# Varying a nanobody against a phage head-tail connector protein

Let's begin with the surface our nanobody covers. It is mostly helical, with a patch of leucines and aromatic rings, an arginine beside them, and acidic side chains around the edge. It belongs to a phage gp6-like head-tail connector protein from Bacillota.

Here is the target: MEKEELKLYLRVDGSEEDSLITALQMSAEEYLTKEGINKDYTKELYKLAIKLLVVQWYEYRAVVLFENNCMHQLPYNLDAIITQLKKV

And here is the starting nanobody: QVQLVESGGGLVQPGGSLRLSCAASGFSFDSYILYELGWFRQAPGQGLEAVAAIFTTGDRAYYADSVKGRFTISRDNSKNTLYLQMNSLRAEDTAVYYCAAGDVYYIGGFEDFQYWGQGTLVTVSS

In silico complex, binder last:
């Protein structure tokens, strides 16, 4: 997945945060690999899983961090996406 | 062994300023592994509260509403040190302040702070 596609999803202009966005994408790839999902950007479902992970860390971090509901759980729809990716 | 050691706490008058430091060892802020760094605090008789957080790359910082505009989180990767600049201090900022860090690559998501310092006391009083 091109970084510009990810940046469009995050609604980020310019290149000031390119290093963070690249690091977050790599973190999402490693997370999915740990879950048994190989990197495959030919699959739209894989691209969506990466986008959802990066959005969680980039945009919604303040909500997760500052609300007293920090659990080791993914958003429900992301969990379903991971399950579908494992079938393939 | 990861260690986080806070310093810079003390007694300060309302409206004053204080800068906390957190020296990290056992991992590097320049690592290929993305870490998140944070400041937390616990006032007497209260629960633990997140104050601010920052990743080890980029400039995007996150703040609790109660400290926005008054506190600034920053880091110096060459010194492997995290900072919290606290301005316009109020009595309600009195707390033990903790430095925390977590490895984003291995934990993922929402509960990333695995490593904690021992805390430094900040007292805001006349």
């Amino acid at each position: 997945m091109e970084k510009e596609e990810l940046k469009l999803y995050l609604r980020v202009d310019g290149s000031e945060e390119d290093s963070l966005i690249t690091a977050l994408q790599m973190s999402a790839e490693e997370y999915l690999t740990k879950e048994g999902i190989n990197k495959d950007y030919t699959k739209e479902l894989y691209k969506l899983a990466i986008k959802l992970l990066v959005v969680q860390w980039y945009e919604y971090r303040a909500v997760v961090l500052f609300e007293n509901n920090c659990m080791h759980q993914l958003p429900y729809n992301l969990d379903a996406i991971i399950t579908q990716l494992k079938k393939v | 062994q990861v260690q986080l050691v806070e310093s810079g706490g003390g007694l300060v008058q309302p409206g004053g300023s204080l800068r906390l430091s957190c020296a990290a060892s056992g991992f590097s802020f320049d690592s290929y592994i993305l870490y998140e760094l944070g400041w937390f605090r616990q006032a007497p008789g209260q629960g633990l509260e997140a104050v601010a957080a920052i990743f080890t790359t980029g400039d995007r910082a996150y703040y609790a509403d109660s400290v926005k505009g008054r506190f600034t989180i920053s880091r110096d990767n060459s010194k492997n040190t995290l900072y919290l600049q606290m301005n316009s201090l109020r009595a309600e900022d009195t707390a033990v302040y903790y430095c925390a860090a977590g490895d984003v690559y291995y934990i993922g998501g929402f509960e990333d702070f695995q490593y904690w310092g021992q805390g430094t006391l900040v007292t805001v009083s006349s």

Every structure and binding effect here is predicted, not measured. Numbering is sequential along each chain, without an antibody scheme. Each candidate is built on, and compared with, the best design so far, which we call the parent.

## Gly109Ala/Glu111Asp

We start in the binder's CDR3 loop, where Gly109 grazes target Trp57 and Arg61, and Glu111 has no steady partner. The pair is predicted to be neutral, so the parent stays. Asp111 picks up target Val64 and Ala109 brushes target Gln73 and Leu74, while binder Phe110 loses that leucine. Perhaps the changes cancel.

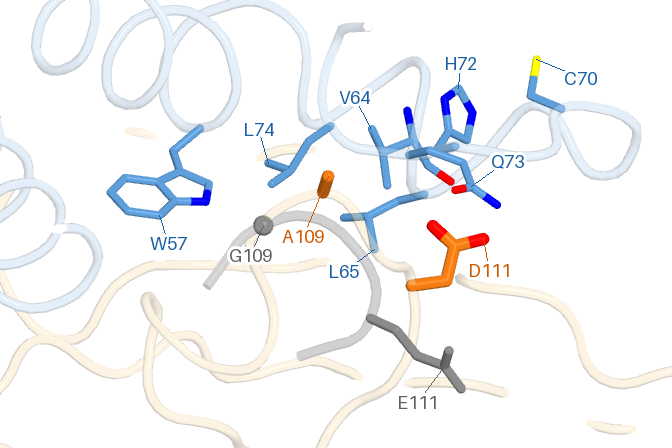
Gly109Ala/Glu111Asp, with old side chains gray, new ones orange, and target residues, including Val64, Gln73 and Leu74, blue. Throughout, dashed lines are the polar contacts of just the one model drawn; some don't hold up in repeat predictions, and the text doesn't count them.

## Glu36Pro/Phe55Tyr/Tyr105Ile

Binder Glu36 forms a salt bridge with target Arg61, Phe55 rests on target Leu20, Leu24 and Trp57, and Tyr105 meets target Ser27. This candidate ranks lower. It cannot be placed reliably, so we have no new contacts to read. Proline is a plausible culprit, since it removes both a charge and a backbone hydrogen-bond donor.

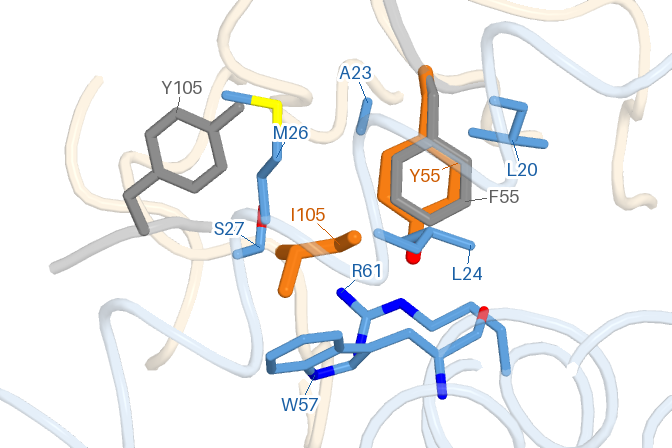
Phe55Tyr/Tyr105Ile overlaid on the parent's pose, with target Leu20, Leu24, Ser27 and Trp57.

## Leu34Trp/Glu111Leu/Phe113Tyr

In CDR1, Leu34 sits against target Ala23 and Leu24. In CDR3, Glu111 is unengaged and Phe113 touches target Leu65. The result is a predicted loss, with no dependable pose. Tryptophan may be too bulky against the helix, though the other mutations could contribute.

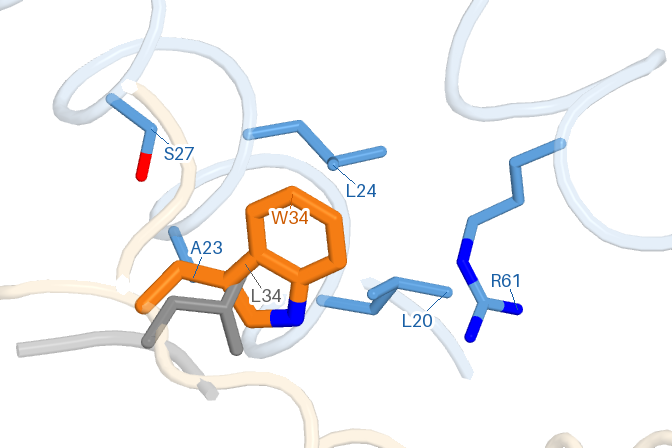
Leu34Trp with target Ala23, Leu24 and Ser27.

## Thr57Val/Phe110Met

Thr57, in CDR2, hydrogen-bonds to target Ser19 and touches Leu20, while binder Phe110 lies against target Gln56, Val64 and Leu74. This candidate ranks higher and becomes the parent.

Val57 nestles against target Ser19 and Ala23, Met110 only skims target Leu65, and binder Arg60 gains a salt bridge to target Glu17. Valine keeps threonine's branched shape without the hydroxyl, which may suit this largely nonpolar spot, but we cannot divide the credit.

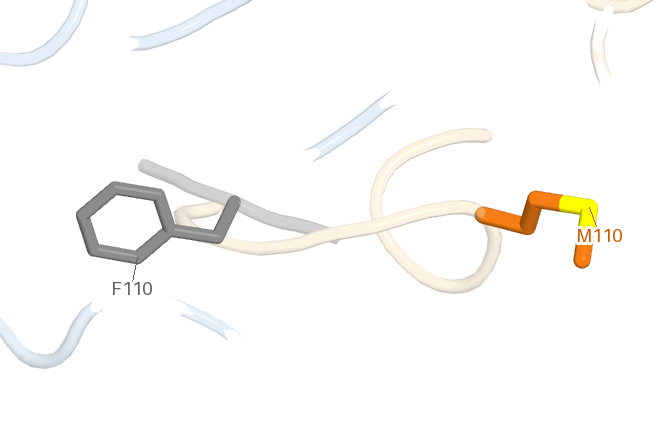
Phe110Met, with the old binder overlaid on the new pose and no target residue close enough to draw.

## Phe55Met/Tyr105His

In our new parent, Phe55 covers target Leu20 and Leu24, and Tyr105 lies along target Glu30, Tyr31 and Lys34. The pair is computed to be strongly unfavorable, and its placement is uncertain. Flexible methionine may cover the leucines poorly, and histidine offers less nonpolar surface than tyrosine.

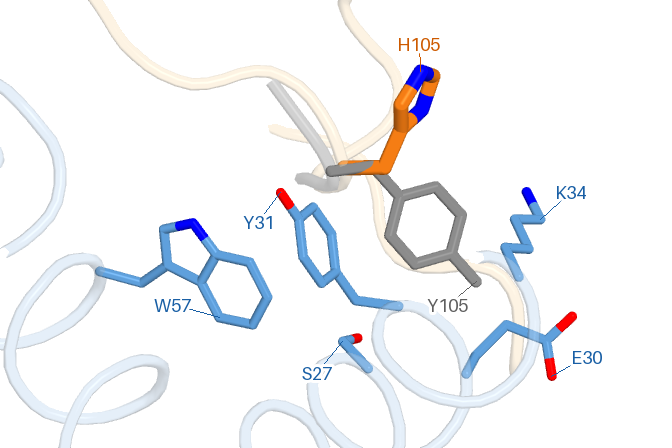
Tyr105His overlaid on the parent's pose, with target Glu30, Tyr31 and Lys34.

## Gly58Ala/Gly108Ser

Now take two binder glycines. Gly58 lightly touches target Ser19 and Leu20, and Gly108 grazes target Arg61, Val64 and Met71. The candidate ranks far lower. No reliable contacts explain why, although glycine can allow a loop shape that other residues resist.

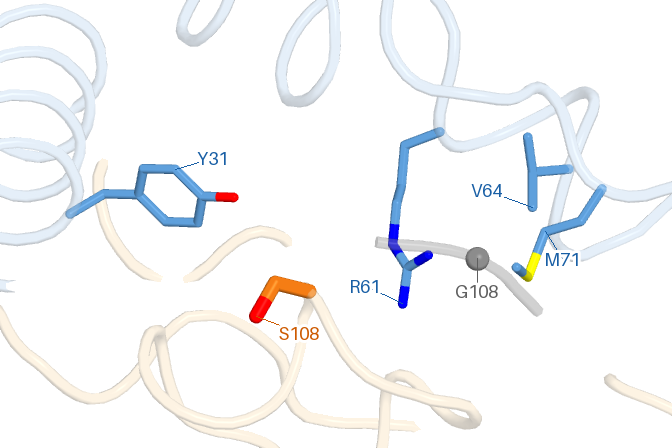
Gly108Ser overlaid on the parent's pose, with target Arg61, Val64 and Met71.

## Arg60Asp/Tyr62Trp

In CDR2, Arg60 pairs with target Glu17, lies across Leu20 and hydrogen-bonds to Tyr58. Binder Tyr62 bonds to that tyrosine's backbone and contacts target Arg61, Ala62 and Phe66. We get a large predicted loss and an unresolved pose. Aspartate would bring negative charge toward a glutamate, and tryptophan lacks tyrosine's hydroxyl, so either could be responsible.

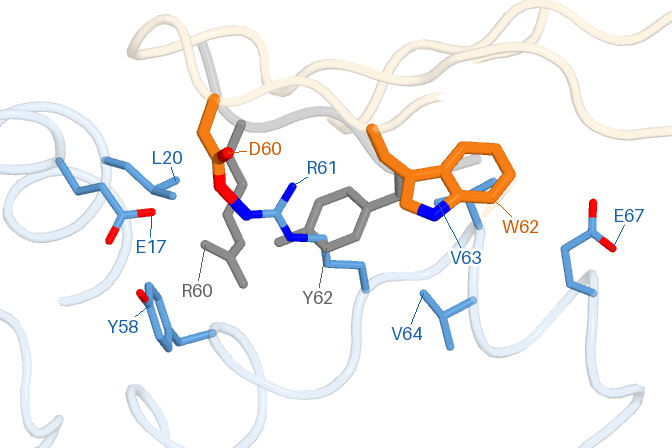
Arg60Asp/Tyr62Trp with target Glu17, Leu20, Tyr58 and Arg61.

## Arg60Pro/Ile107Tyr

This candidate changes the same arginine, with its target partners Glu17, Leu20 and Tyr58, along with CDR3's Ile107, which skims target Trp57 and His72. It is far inferior by the score, and no trustworthy pose emerges. Proline cannot supply arginine's polar bonds and may distort CDR2; the tyrosine's share is unknown.

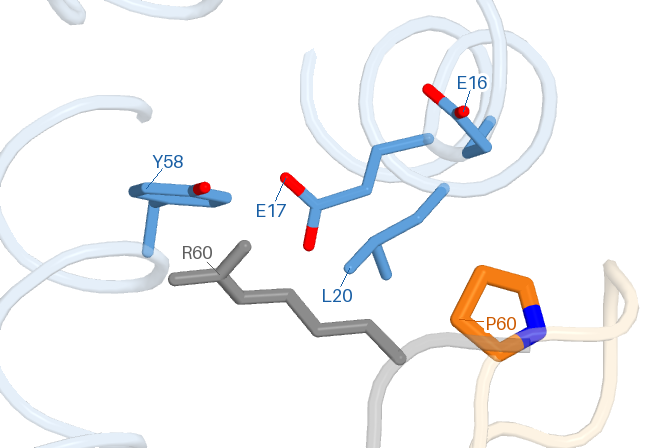
Arg60Pro with target Glu17, Leu20 and Tyr58.

## Phe55Tyr/Met110Val/Asp112Tyr

Binder Phe55 rests on target Leu20 and Leu24, Met110 brushes target Leu65, and Asp112 has no lasting contact. The ranking is about level, and we keep the parent.

Tyr55 retains both leucines and adds a hydrogen bond to the backbone of target Trp57. Val110 just reaches target His72, and Tyr112 stays unengaged. Keeping an aromatic ring over the leucines probably preserves the fit.

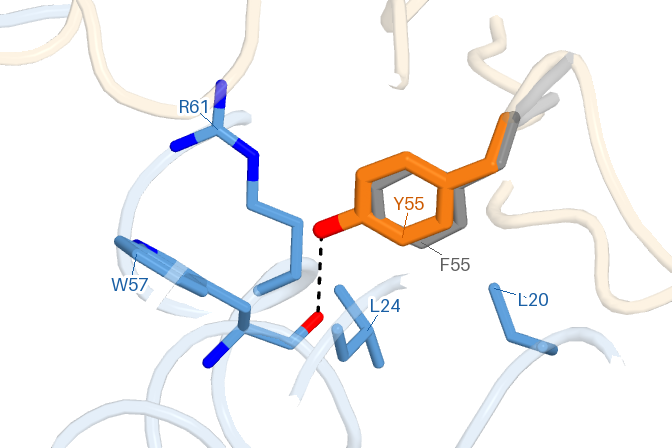
Phe55Tyr with target Leu20, Leu24 and Trp57.

## Arg60Leu/Asp112Ile

Binder Arg60 engages target Glu17, Leu20 and Tyr58, whereas Asp112 holds nothing steadily. These mutations are predicted to be deleterious, leaving the pose in doubt. Leucine might mimic arginine's hydrocarbon stem, but not its charged tip, which seems the likelier cost.

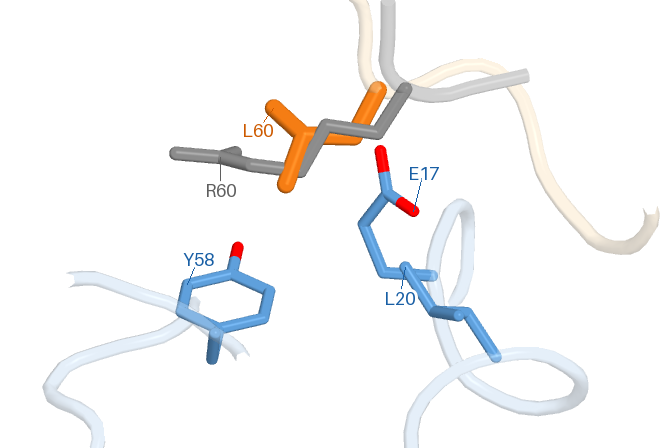
Arg60Leu with target Glu17, Leu20 and Tyr58.

## Tyr32Ile/Tyr105Ile/Met110Thr

Tyr32, in CDR1, has no stable partner. Binder Tyr105 contacts target Glu30, Tyr31 and Lys34, and Met110 grazes target Leu65. Together the mutations give a predicted gain, and all three go forward.

Ile32 reaches target Met26, and Ile105 adds target Ser27 to the tyrosine's contacts. The backbones of binder Gly109 and Thr110 now hydrogen-bond to target Arg61. Broader packing along the helix and a better anchored CDR3 may both help.

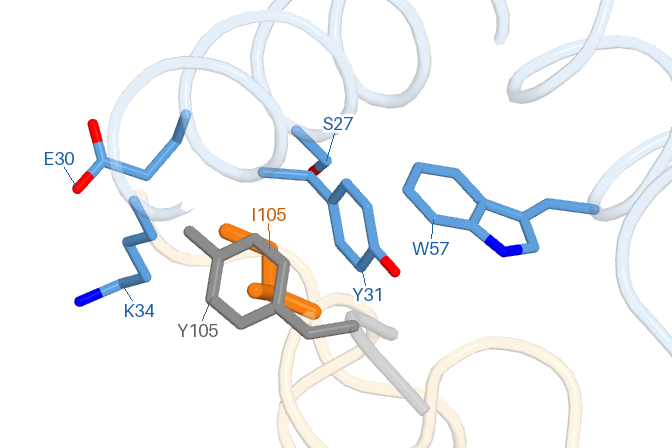
Tyr105Ile with target Ser27, Glu30, Tyr31 and Lys34.

## Arg60Tyr/Ile105Tyr

In this parent, Arg60 bonds to both the side chain and backbone of target Tyr58, while keeping Glu17 and Leu20. Binder Ile105 spans target Ser27, Glu30, Tyr31 and Lys34. With two tyrosines, the candidate ranks far lower and has no reliable placement. Losing the salt bridge is one likely cost.

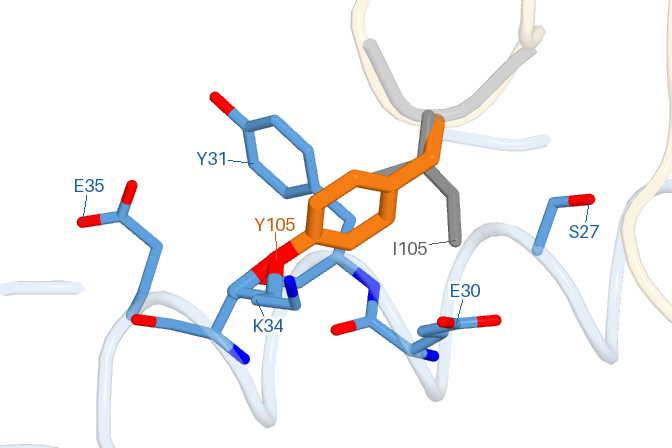
Ile105Tyr with target Ser27, Glu30, Tyr31 and Lys34.

## Arg60Lys/Ile105Tyr

We change the same binder positions, Arg60 at target Glu17, Leu20 and Tyr58, and Ile105 along the helix. This candidate is inferior by the score.

Lys60 merely rests against target Tyr58, Tyr105 keeps only target Glu30 and Tyr31, and CDR3 loses its backbone bonds to target Arg61. Set beside the previous candidate, lysine costs less than tyrosine at position 60, yet charge alone apparently does not reproduce arginine's bonding.

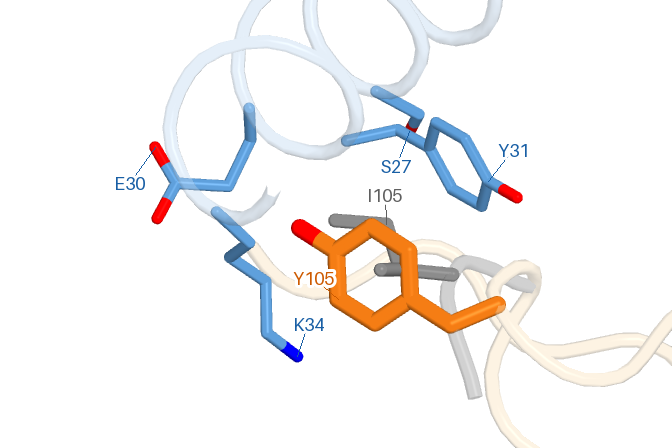
Ile105Tyr with target Ser27, Glu30, Tyr31 and Lys34.

## Gly58Ala/Arg60Gly

Both mutations fall in CDR2, where Gly58 skims target Ser19 and Leu20, and Arg60 holds target Glu17, Leu20 and Tyr58. The predicted loss is large, and the pose is indeterminate. Stripping away arginine's side chain probably hurts, and alanine may strain the turn.

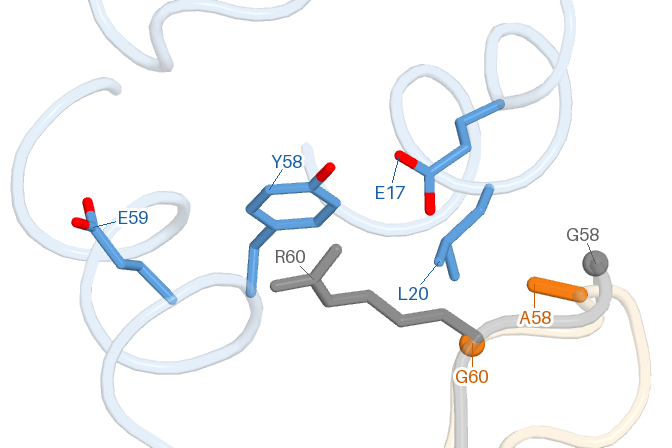
Gly58Ala/Arg60Gly overlaid on the parent's pose, with target Glu17, Leu20 and Tyr58.

## Arg60Val/Ile105His

Again we start from binder Arg60 bonded to target Glu17 and Tyr58, and Ile105 reaching from target Ser27 to Lys34. The combination is computed to be highly unfavorable.

The binder shifts. Val60 touches only target Glu17, while His105 bonds to the backbone of target Ser27 and contacts Glu30, Tyr31 and Trp57. Binder Phe55 loses target Leu24, and binder Tyr62 and Gly109 lose hydrogen bonds. The new bond seems unable to repay that wider disruption.

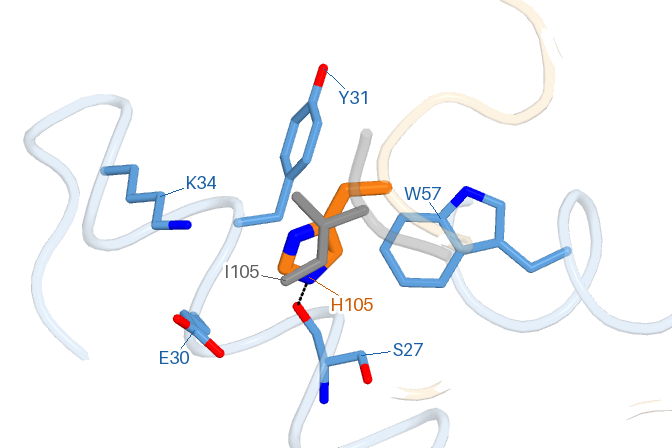
Ile105His with target Ser27, Glu30, Tyr31 and Trp57.

## Ile105Phe/Phe113Ile

Within CDR3, Ile105 meets target Ser27, Glu30, Tyr31 and Lys34, and Phe113 lightly touches target Arg61 and Leu65. The candidate ranks lower.

Phe105 keeps the same partners, but Ile113 disengages and the pose moves. Binder Ile107 gains target Leu74, while Ile32 leaves target Met26, Ala64 leaves target Phe66, and Gly109 loses its bond to target Arg61. Either mutation could be displacing the binder.

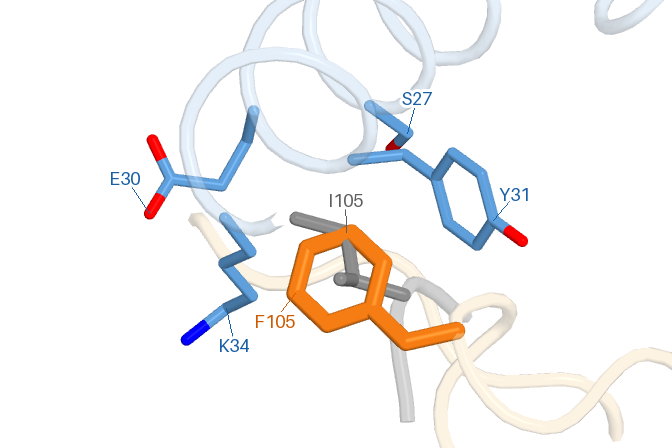
Ile105Phe with target Ser27, Glu30, Tyr31 and Lys34.

## Val57Ser/Arg60Tyr

Binder Val57 covers target Ser19, Leu20 and Ala23, and Arg60 bonds to target Glu17 and Tyr58. The pair is predicted to be severely deleterious, with no credible pose. Serine offers less nonpolar surface and tyrosine no positive charge, so CDR2 may weaken in two places.

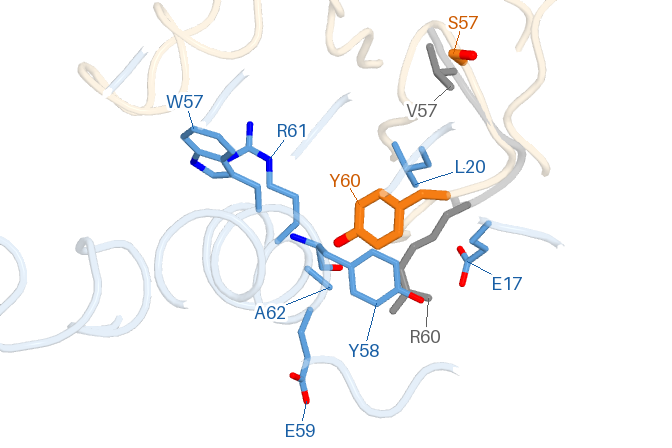
Val57Ser/Arg60Tyr overlaid on the parent's pose, with target Glu17, Leu20 and Tyr58.

## Gly108Thr/Thr110Ile

Back in CDR3, Gly108 brushes target Trp57 and Leu74, and the backbone of Thr110 bonds to target Arg61. This candidate is far superior by the score and becomes the parent.

Thr108 forms a backbone-to-backbone hydrogen bond with target Met71 and lies against Met71 and His72. Ile110 settles on target Leu65. Elsewhere, binder Phe55 regains target Trp57, Tyr62 bonds to that tryptophan's backbone, and Arg60 trades target Glu17 for Glu59, although binder Gly109 loses its bond to target Arg61. The two branched side chains may seat CDR3 in a way that helps the whole interface, but neither is tested alone.

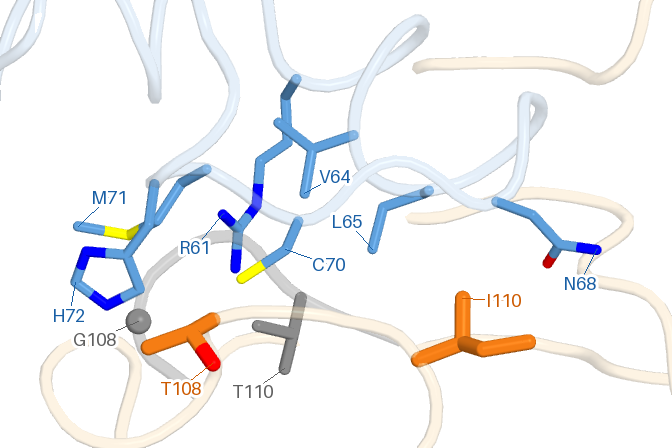
Gly108Thr/Thr110Ile with target Arg61, Leu65, Met71 and His72.

## Leu34Tyr/Val104Thr/Thr108Ile

Binder Leu34 contacts target Ala23 and Leu24, Val104 rests on target Trp57, and Thr108 holds target Met71 and His72. The candidate ranks far lower, so the parent stays. Without a dependable pose, we can only suspect crowding at position 34, a poorly placed hydroxyl at 104, or a poorer fit at 108.

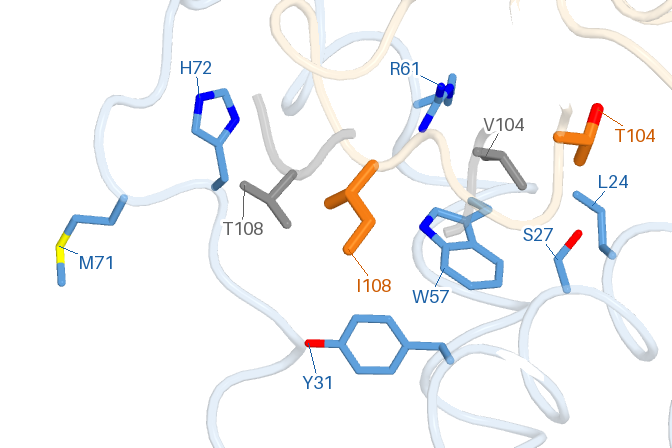
Val104Thr/Thr108Ile with target Trp57, Met71 and His72.

## The resulting nanobody

The best design overall is the Gly108Thr/Thr110Ile candidate. Relative to the start it carries Tyr32Ile/Thr57Val/Tyr105Ile/Gly108Thr/Phe110Ile, and it ranks far higher, with a confidently predicted interface.

Its sequence is: QVQLVESGGGLVQPGGSLRLSCAASGFSFDSIILYELGWFRQAPGQGLEAVAAIFTVGDRAYYADSVKGRFTISRDNSKNTLYLQMNSLRAEDTAVYYCAAGDVIYITGIEDFQYWGQGTLVTVSS

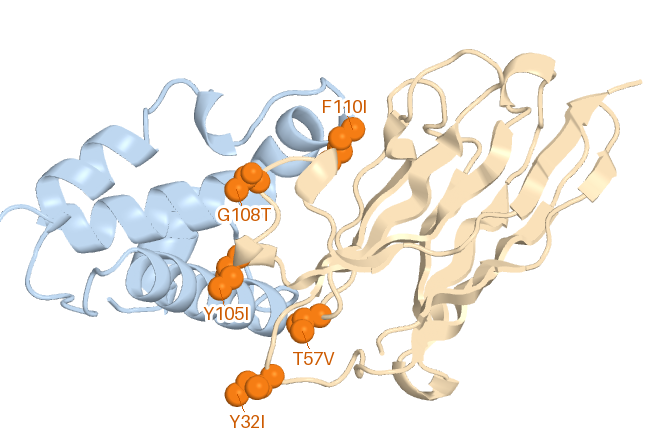
The whole final complex, with the target pale blue, the binder pale orange, and side chains that differ from the start as orange spheres.

So what does this target want? The predictions favor compact nonpolar side chains at binder positions 32, 34, 57 and 105, along the target helix from Ser19 to Lys34. At position 55 they favor an aromatic ring, phenylalanine or tyrosine, over target Leu20 and Leu24.

They also favor keeping the polar anchors: binder Arg60 between target Tyr58 and a glutamate, Tyr62 bonded to the target backbone, and Glu36 opposite target Arg61. In CDR3, the preferred arrangement puts Val104 on target Trp57, Thr108 against the target loop at Met71, and Ile110 and Phe113 on target Leu65. Framework Ala50 and Ala64 lie against target Phe66.

Above all, the predictions argue against replacing binder Arg60, since every candidate that does so ranks lower. They also caution against large rings at binder position 34, alanine at 58 and histidine at 105. Because the mutations always come in groups, each of these preferences remains an inference.